# A minibinder for a phage head-tail adaptor

A histidine, able both to stack and to hydrogen-bond, sits where a helix meets a set of strands in the phage head-tail adaptor from Thermoanaerobacter. This is the target, and a 67-residue minibinder lays two helices across the site. Every structure and outcome here is computed, and none is measured in the laboratory.

Target sequence: MVIETLRKSHLQLIEEVPTEVMILRTTKDEDGAGGFIETGETKIGPIKVRITPITRAIRNTYSEAGETTKEQWQIFAPYDADIRQKDRLEYEDKELEIIRVTKRWYRGEVYAIQCEAEEVS

Starting binder: DDERVLDFLFRMFEVLQEDGPEAFVENMEYLYDFLASFADYGDPKFTRRIRKLRRRMKRFLRRVRRR

Here is the predicted structure of the unmutated complex.
Amino acid sequence: MVIETLRKSHLQLIEEVPTEVMILRTTKDEDGAGGFIETGETKIGPIKVRITPITRAIRNTYSEAGETTKEQWQIFAPYDADIRQKDRLEYEDKELEIIRVTKRWYRGEVYAIQCEAEEVS
Amino acid sequence: DDERVLDFLFRMFEVLQEDGPEAFVENMEYLYDFLASFADYGDPKFTRRIRKLRRRMKRFLRRVRRR
């Protein structure tokens, strides 16, 4: 089936030059007063991905931000990767936080996950 | 390998044409960026073929956008 071929081929390309990452996710529970408390961290993975810095000087950057001391990173992940906004991971002695997750899909089914991340601290 | 890359691209071209022109362009740009992540890495033969495919994709995207 076409979607299965797309998912498999995308994964096989990642596996040519993989980076394995462990995802750290903060868990929260209700505190009984309408708020939340952090109950710990869950580790998810390892997940094989491709990670590259975002090197383009985007129009938004030229318009307003210009420079930042934080590098931004693009992550290419398998369609079934359990990666969410605010998840953290370590890469090249850096801690990265996921700031955006974009699903790439065909006819209502996901074939790839694209993430944007930035360095924490 | 080259066969895996070509199969991936072939399937993506077929698939994405069905989703309309905006979705097609967005997903082709994703594929271009995804392949770029391999361009400076690994086997020189693999890297050269990735660069060749990216150039073909870029030319194709220009033709689609001109319409």
């Amino acid at each position: 089936m076409v979607i299965e071929t797309l998912r498999k081929s995308h994964l096989q390309l990642i596996e040519e030059v993989p980076t394995e990452v462990m995802i750290l996710r903060t868990t929260k529970d209700e505190d009984g007063a309408g708020g939340f408390i952090e109950t710990g961290e869950t580790k998810i993975g390892p997940i094989k991905v491709r990670i590259t810095p975002i090197t383009r000087a985007i129009r938004n950057t030229y318009s307003e931000a210009g420079e930042t001391t934080k590098e931004q990173w693009q992550i290419f992940a398998p369609y079934d990767a359990d990666i969410r906004q605010k998840d953290r991971l370590e890469y090249e002695d850096k801690e990265l936080e996921i700031i955006r997750v974009t699903k790439r899909w065909y006819r209502g089914e996901v074939y790839a996950i694209q993430c944007e991340a930035e360095e924490v601290s | 390998d080259d066969e895996r890359v070509l199969d991936f691209l072939f399937r993506m071209f077929e698939v994405l044409q069905e989703d309309g022109p905006e979705a097609f362009v967005e997903n082709m740009e994703y594929l271009y960026d995804f392949l770029a992540s391999f361009a400076d890495y690994g086997d020189p033969k693999f890297t050269r073929r990735i660069r060749k495919l990216r150039r073909r994709m870029k030319r194709f995207l220009r033709r689609v956008r001109r319409r």

Binder helix 1 follows the target helix carrying Leu6, His10, Leu13 and Glu16. Helix 2 reaches the strands, with target Arg50, Phe76, Arg104 and Tyr111. Each trial makes substitutions in the best binder so far, called the reference, and is compared with it.

## Glutamate 26 to alanine, tyrosine 30 to isoleucine

How does the binder fare with Ala26 and Ile30? Predicted affinity is lower, and the pair is dropped. In helix 2, Glu26 only grazes target Arg104, whereas Tyr30 hydrogen-bonds to target His10 and packs against Phe76, Arg104, Tyr111 and Ala112. Isoleucine has neither ring nor hydroxyl, making it the likelier cause, though the variant has no reliable pose to inspect.

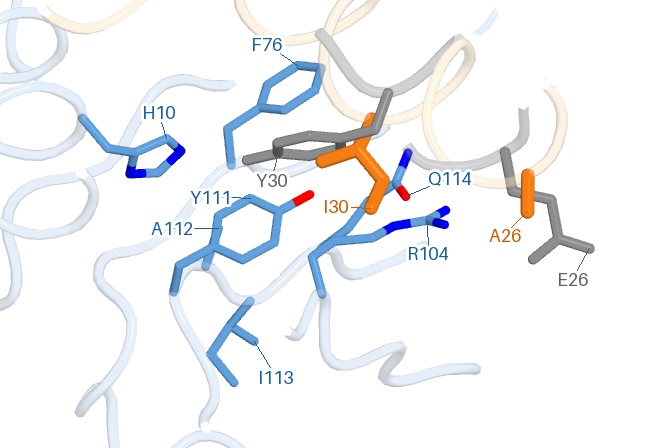
Tyrosine 30 to isoleucine and glutamate 26 to alanine near target His10 and Arg104, with old side chains gray, new ones orange and target residues blue. Here and below, any dashes link polar atoms that lie close in one sampled model; only those that persist from model to model count as bonds in the text.

## Arginine 4 to leucine, phenylalanine 34 to valine, serine 37 to glutamine

What do Leu4, Val34 and Gln37 do together? Predicted affinity barely moves, so the reference stays. Leu4 trades a salt bridge with target Glu16 for packing. Val34 keeps target Leu13 and Phe76 but gives up His10 and Arg50, while Gln37 preserves a hydrogen bond to Arg50. A new salt bridge from binder Asp33 to target Arg104 may help offset the losses.

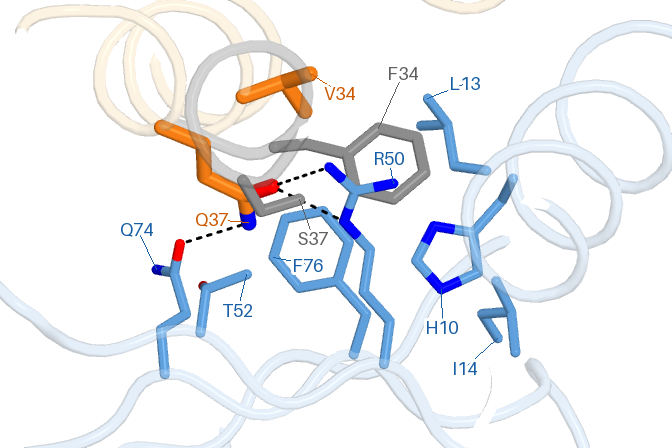
Phenylalanine 34 to valine and serine 37 to glutamine near target Leu13, Arg50 and Phe76.

## Aspartate 19, serine 37 and phenylalanine 38 to tyrosine

What comes of three tyrosines? The predicted effect is negative, and none is kept. Asp19 lies at the fringe, by target Tyr106, while Ser37 hydrogen-bonds to target Arg50 and Phe38 packs against it. A ring in place of the small serine could crowd that spot, but the variant's placement is too uncertain to say.

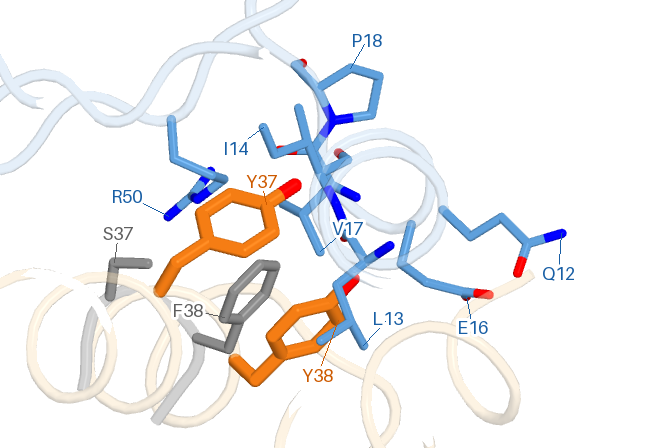
Serine 37 and phenylalanine 38 to tyrosine near target Leu13, Glu16 and Arg50.

## Leucine 16 to valine, tyrosine 30 to leucine, phenylalanine 38 to tyrosine

Where do Val16, Leu30 and Tyr38 leave the design? It ranks worse and is set aside. Binder Leu16 hardly meets the target, so suspicion falls on the other two positions. Leucine cannot supply Tyr30's hydrogen bond to target His10, but Tyr38 also appeared in the previous trial, and no dependable pose separates them.

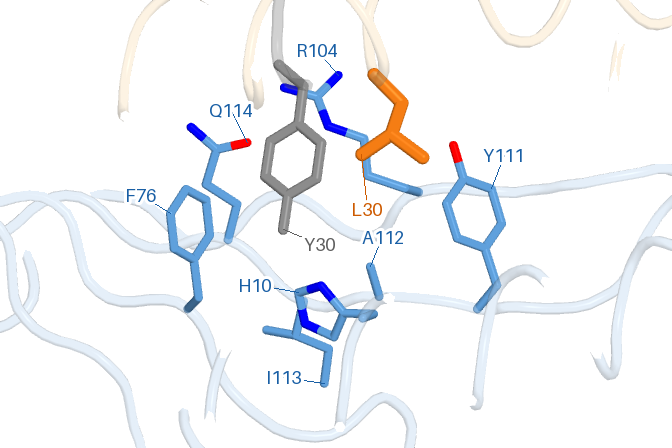
Tyrosine 30 to leucine near target His10, Phe76 and Tyr111.

## Asparagine 27 to glutamine, tyrosine 30 to methionine

How do the flexible Gln27 and Met30 perform? They are expected to reduce affinity, so the reference stands. Asn27 hydrogen-bonds to target Tyr111, a residue Tyr30 also packs against. Lengthening the amide and removing the ring may disturb both contacts, although the complex cannot be modelled with confidence.

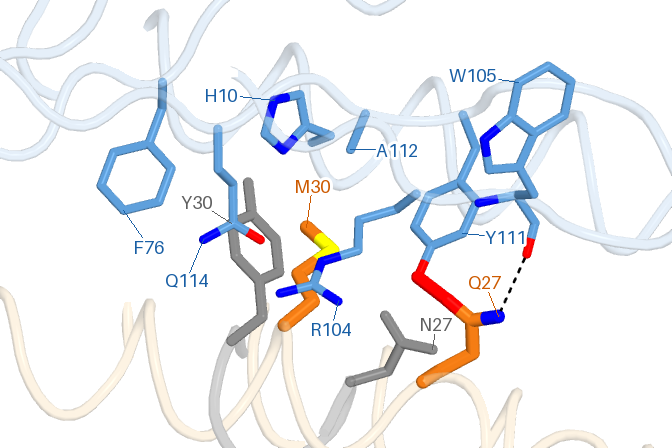
Tyrosine 30 to methionine and asparagine 27 to glutamine near target His10 and Tyr111.

## Valine 15 to serine

What happens with a polar Ser15 in helix 1? The predicted effect is neutral, and valine stays. Val15 packs on target Val2 and Leu6, which serine merely brushes, while binder Met12 gains contact with target His10. Valine's packing apparently contributes little, or is compensated.

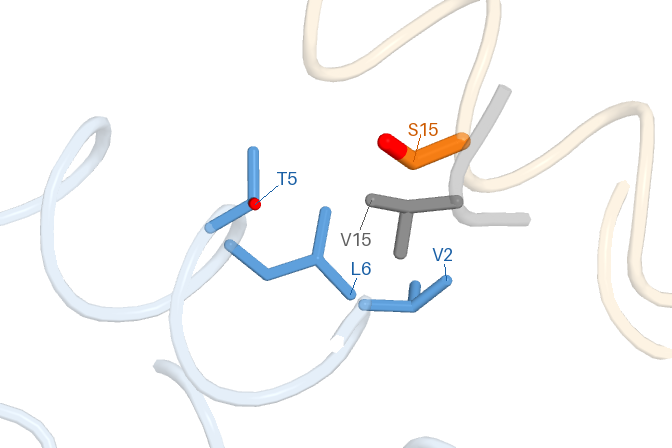
Valine 15 to serine near target Val2, Thr5 and Leu6.

## Arginine 4 to glutamine, valine 5 to isoleucine

What do Gln4 and Ile5 change near the start of helix 1? The design ranks about level, and neither is adopted. Uncharged Gln4 loses the salt bridge to target Glu16, while Ile5 keeps valine's contact with target Leu13 and adds Glu16. The effects may cancel, or both may be small.

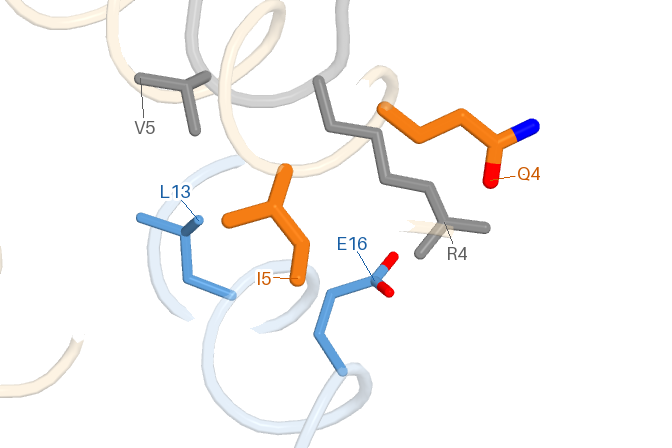
Valine 5 to isoleucine and arginine 4 to glutamine near target Leu13 and Glu16.

## Aspartate 33 to arginine, tyrosine 41 to leucine

How does the binder respond to Arg33 and Leu41? Predicted affinity is essentially unchanged, as is the reference. Asp33 only skims target Gln74 and Phe76, and arginine there brings a positive charge close to target Arg104. Leu41, in a loop, packs on target Val17, which tyrosine scarcely reached, perhaps balancing that repulsion.

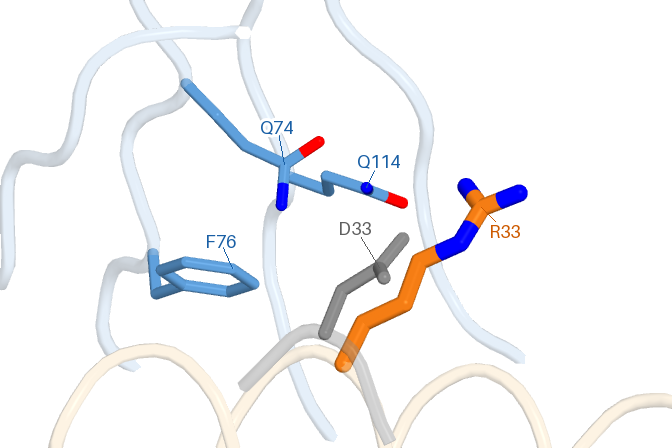
Aspartate 33 to arginine near target Gln74, Phe76 and Gln114.

## Arginine 4 to lysine

Does Lys4 differ from arginine, given their shared charge? The two rank much the same, and arginine remains. Lysine makes only glancing contact with target Glu16, so the salt bridge disappears. Because this substitution stands alone, it suggests that the bridge adds little, as is common for exposed charge pairs.

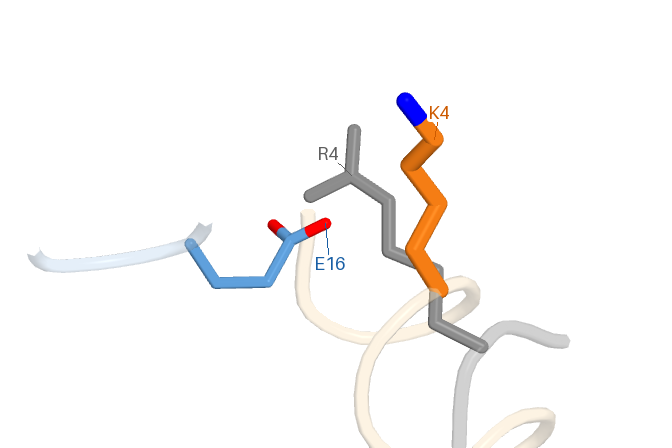
Arginine 4 to lysine beside target Glu16.

## Aspartate 7 to histidine, asparagine 27 to isoleucine, tyrosine 30 to serine

What follows from His7, Ile27 and Ser30? Predicted affinity falls, and the variant is discarded with its pose unresolved. Asp7 has no lasting target contact to lose. Isoleucine cannot make Asn27's side-chain hydrogen bond to target Tyr111, and serine, despite its hydroxyl, is probably too short to fill Tyr30's place beside target His10.

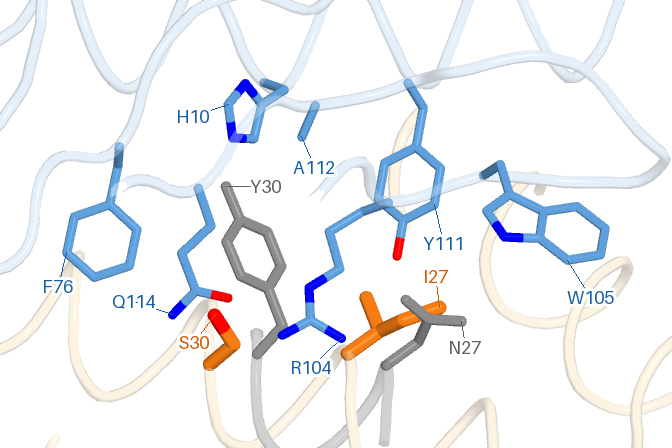
Tyrosine 30 to serine and asparagine 27 to isoleucine near target His10 and Tyr111.

## Phenylalanine 10 to tyrosine, valine 15 to isoleucine

What do the small additions in Tyr10 and Ile15 amount to? Predicted affinity is far higher, and this becomes the reference. Ile15 holds on to target Val2 and Leu6 and extends to Thr5 and Tyr106. Nearby, binder Leu16 packs on target Tyr111, and Glu18 makes a backbone hydrogen bond with target Arg107.

Binder position 10 has no steady target contact with either ring. Fuller hydrophobic packing by isoleucine is thus the readier explanation, but an indirect effect of Tyr10 cannot be excluded.

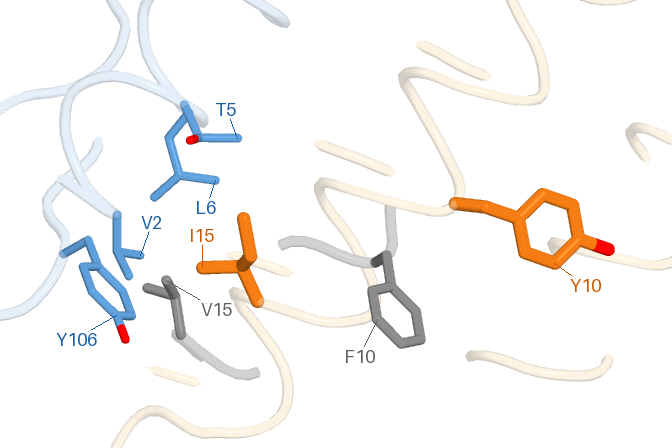
Valine 15 to isoleucine and phenylalanine 10 to tyrosine, with target Val2, Thr5, Leu6 and Tyr106.

## Methionine 12 to tyrosine, aspartate 19 to valine, phenylalanine 38 to proline

How do Tyr12, Val19 and Pro38 compare with the new reference? They rank far worse and are left behind. Met12 nestles among target Leu6, Ser9, His10 and Tyr111, where a rigid ring may not fit. Asp19 now touches target Tyr106, and Phe38 covers target Leu13, Glu16 and Arg50. Proline removes that ring and tends to break helices. With no trustworthy pose, the blame cannot be divided.

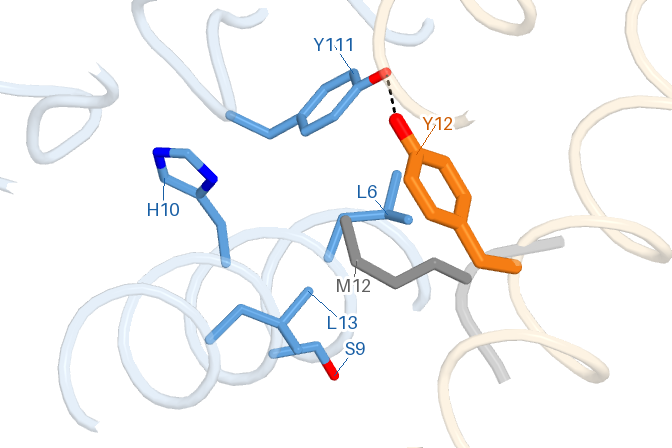
Methionine 12 to tyrosine near target Leu6, Ser9, His10 and Tyr111.

## Phenylalanine 8 to isoleucine, phenylalanines 34 and 38 to tryptophan

What is the effect of Ile8, Trp34 and Trp38? They are expected to enhance affinity, and all three enter the reference. Ile8 keeps the same target partners, Ser9, Gln12 and Leu13. Trp34 retains phenylalanine's contacts and adds target Ile14, but Trp38 keeps only Leu13, and binder Ser37 loses its hydrogen bond to target Arg50. The broader ring at 34 may help, though these mixed changes do not clearly explain the gain.

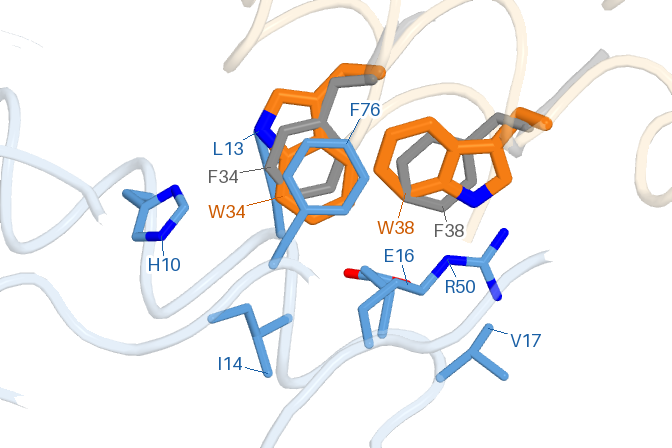
Phenylalanines 34 and 38 to tryptophan near target Leu13, Ile14, Arg50 and Phe76.

## Valine 5 to isoleucine, aspartate 19 to asparagine, glutamate 29 to arginine

Do Ile5, Asn19 and Arg29 shift the ranking? It holds roughly steady, and they are not retained. Ile5 touches target Glu16 as valine does, and position 29 barely reaches target Arg104 with either charge. Asn19 still packs on target Tyr106 but loses aspartate's hydrogen bond to the target Arg107 backbone, suggesting that this bond is dispensable.

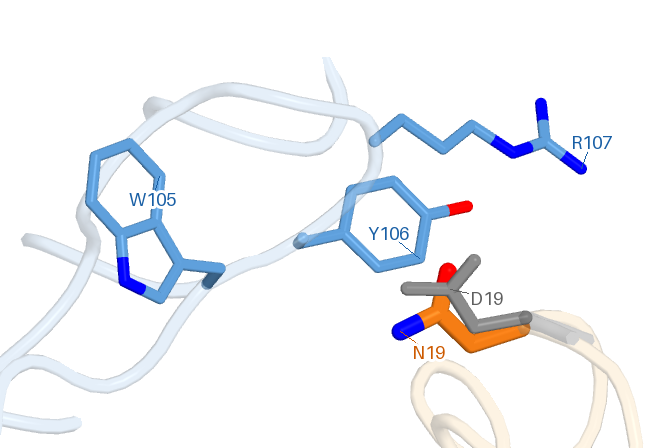
Aspartate 19 to asparagine near target Trp105, Tyr106 and Arg107.

## Aspartate 1 to histidine, asparagine 27 to methionine, tyrosine 30 to glutamate

How does the interface take His1, Met27 and Glu30? The predicted effect is strongly negative, with no convincing pose, and the reference stays. Asp1 bonds to target Glu16 through backbone, which histidine could also offer. Methionine, however, lacks the amide of Asn27, a residue now hydrogen-bonded to target Tyr111 and the Trp105 backbone. Glutamate puts a charge where Tyr30 packs among aromatic rings, which is probably costly.

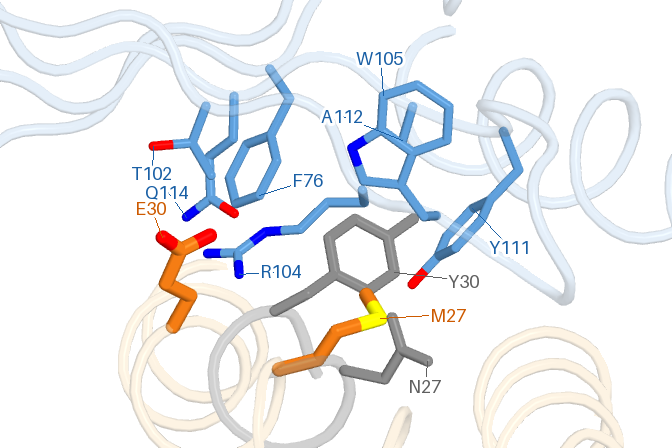
Tyrosine 30 to glutamate and asparagine 27 to methionine near target Phe76, Arg104 and Tyr111.

## Aspartate 19 to methionine

What does Met19 do on its own? Predicted affinity is higher, and it joins the reference. Methionine gives up the hydrogen bond to target Arg107, keeps Tyr106 and reaches Val2, although binder Met12 and Ile15 shed some contacts. A long, flexible, nonpolar side chain seems to suit this patch. Since the variants with tyrosine or valine here ranked worse, albeit with other substitutions, hydrophobicity alone may not suffice.

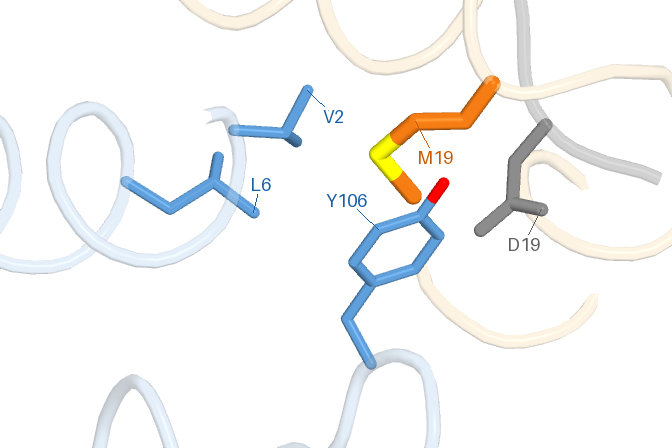
Aspartate 19 to methionine near target Val2, Leu6 and Tyr106.

## Methionine 12, alanine 23 and tryptophan 34 to leucine

What comes of three leucines? The design ranks better, and all are carried forward. Leu12 rests on target Ser9 as methionine did, and Leu23 packs on target Tyr106, which alanine hardly reached. Leu34 keeps only target Leu13 and Phe76, while binder Ser37 regains its hydrogen bond to target Arg50 and Met19 meets target Leu6. No leucine can be credited alone, but a large ring at 34 appears unnecessary.

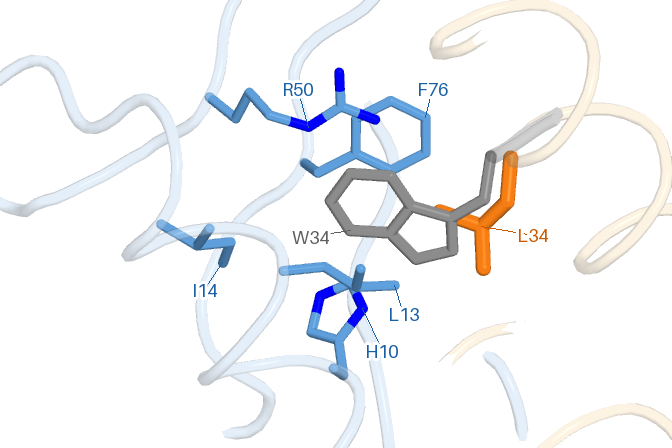
Tryptophan 34 to leucine near target His10, Leu13, Arg50 and Phe76.

## What the predictions favor

This last design is the best overall, ranking far above the start with a confidently predicted interface. It carries Ile8, Tyr10, Leu12, Ile15, Met19, Leu23, Leu34 and Trp38.

Final binder: DDERVLDILYRLFEILQEMGPELFVENMEYLYDLLASWADYGDPKFTRRIRKLRRRMKRFLRRVRRR

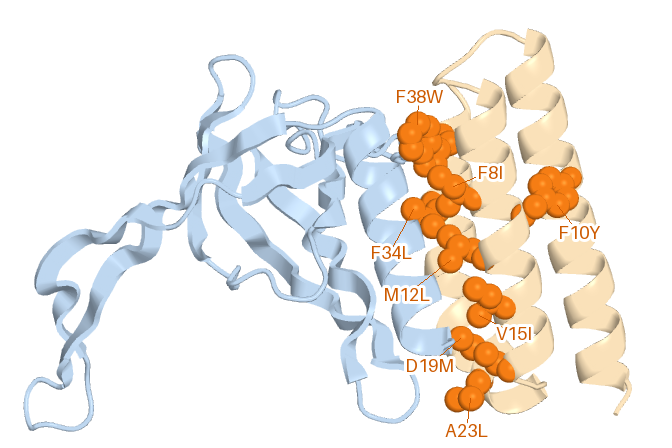
The final complex, target pale blue and binder pale orange, with side chains that differ from the start as orange spheres.

The predictions favor keeping binder Tyr30, hydrogen-bonded to target His10, with Asn27 beside it bonding to target Tyr111. Every variant replacing either ranks worse, though neither is changed alone.

Around this polar center they favor nonpolar packing: binder Ile15, Met19 and Leu23 over the patch formed by target Thr5, Leu6 and Tyr106, Ile8 and Leu12 along the target helix, and Leu34 and Trp38 against target Leu13. Position 34 accepts several hydrophobic sizes, and Ser37 supplies a hydrogen bond to target Arg50. Charges at binder positions 4, 29 and 33 appear to matter less, even though all form salt bridges in the final model.

The substitutions to avoid, judging from combinations only, are tyrosine at 12, 19, 37 or 38, valine at 19, proline at 38 and, above all, any that removes Tyr30.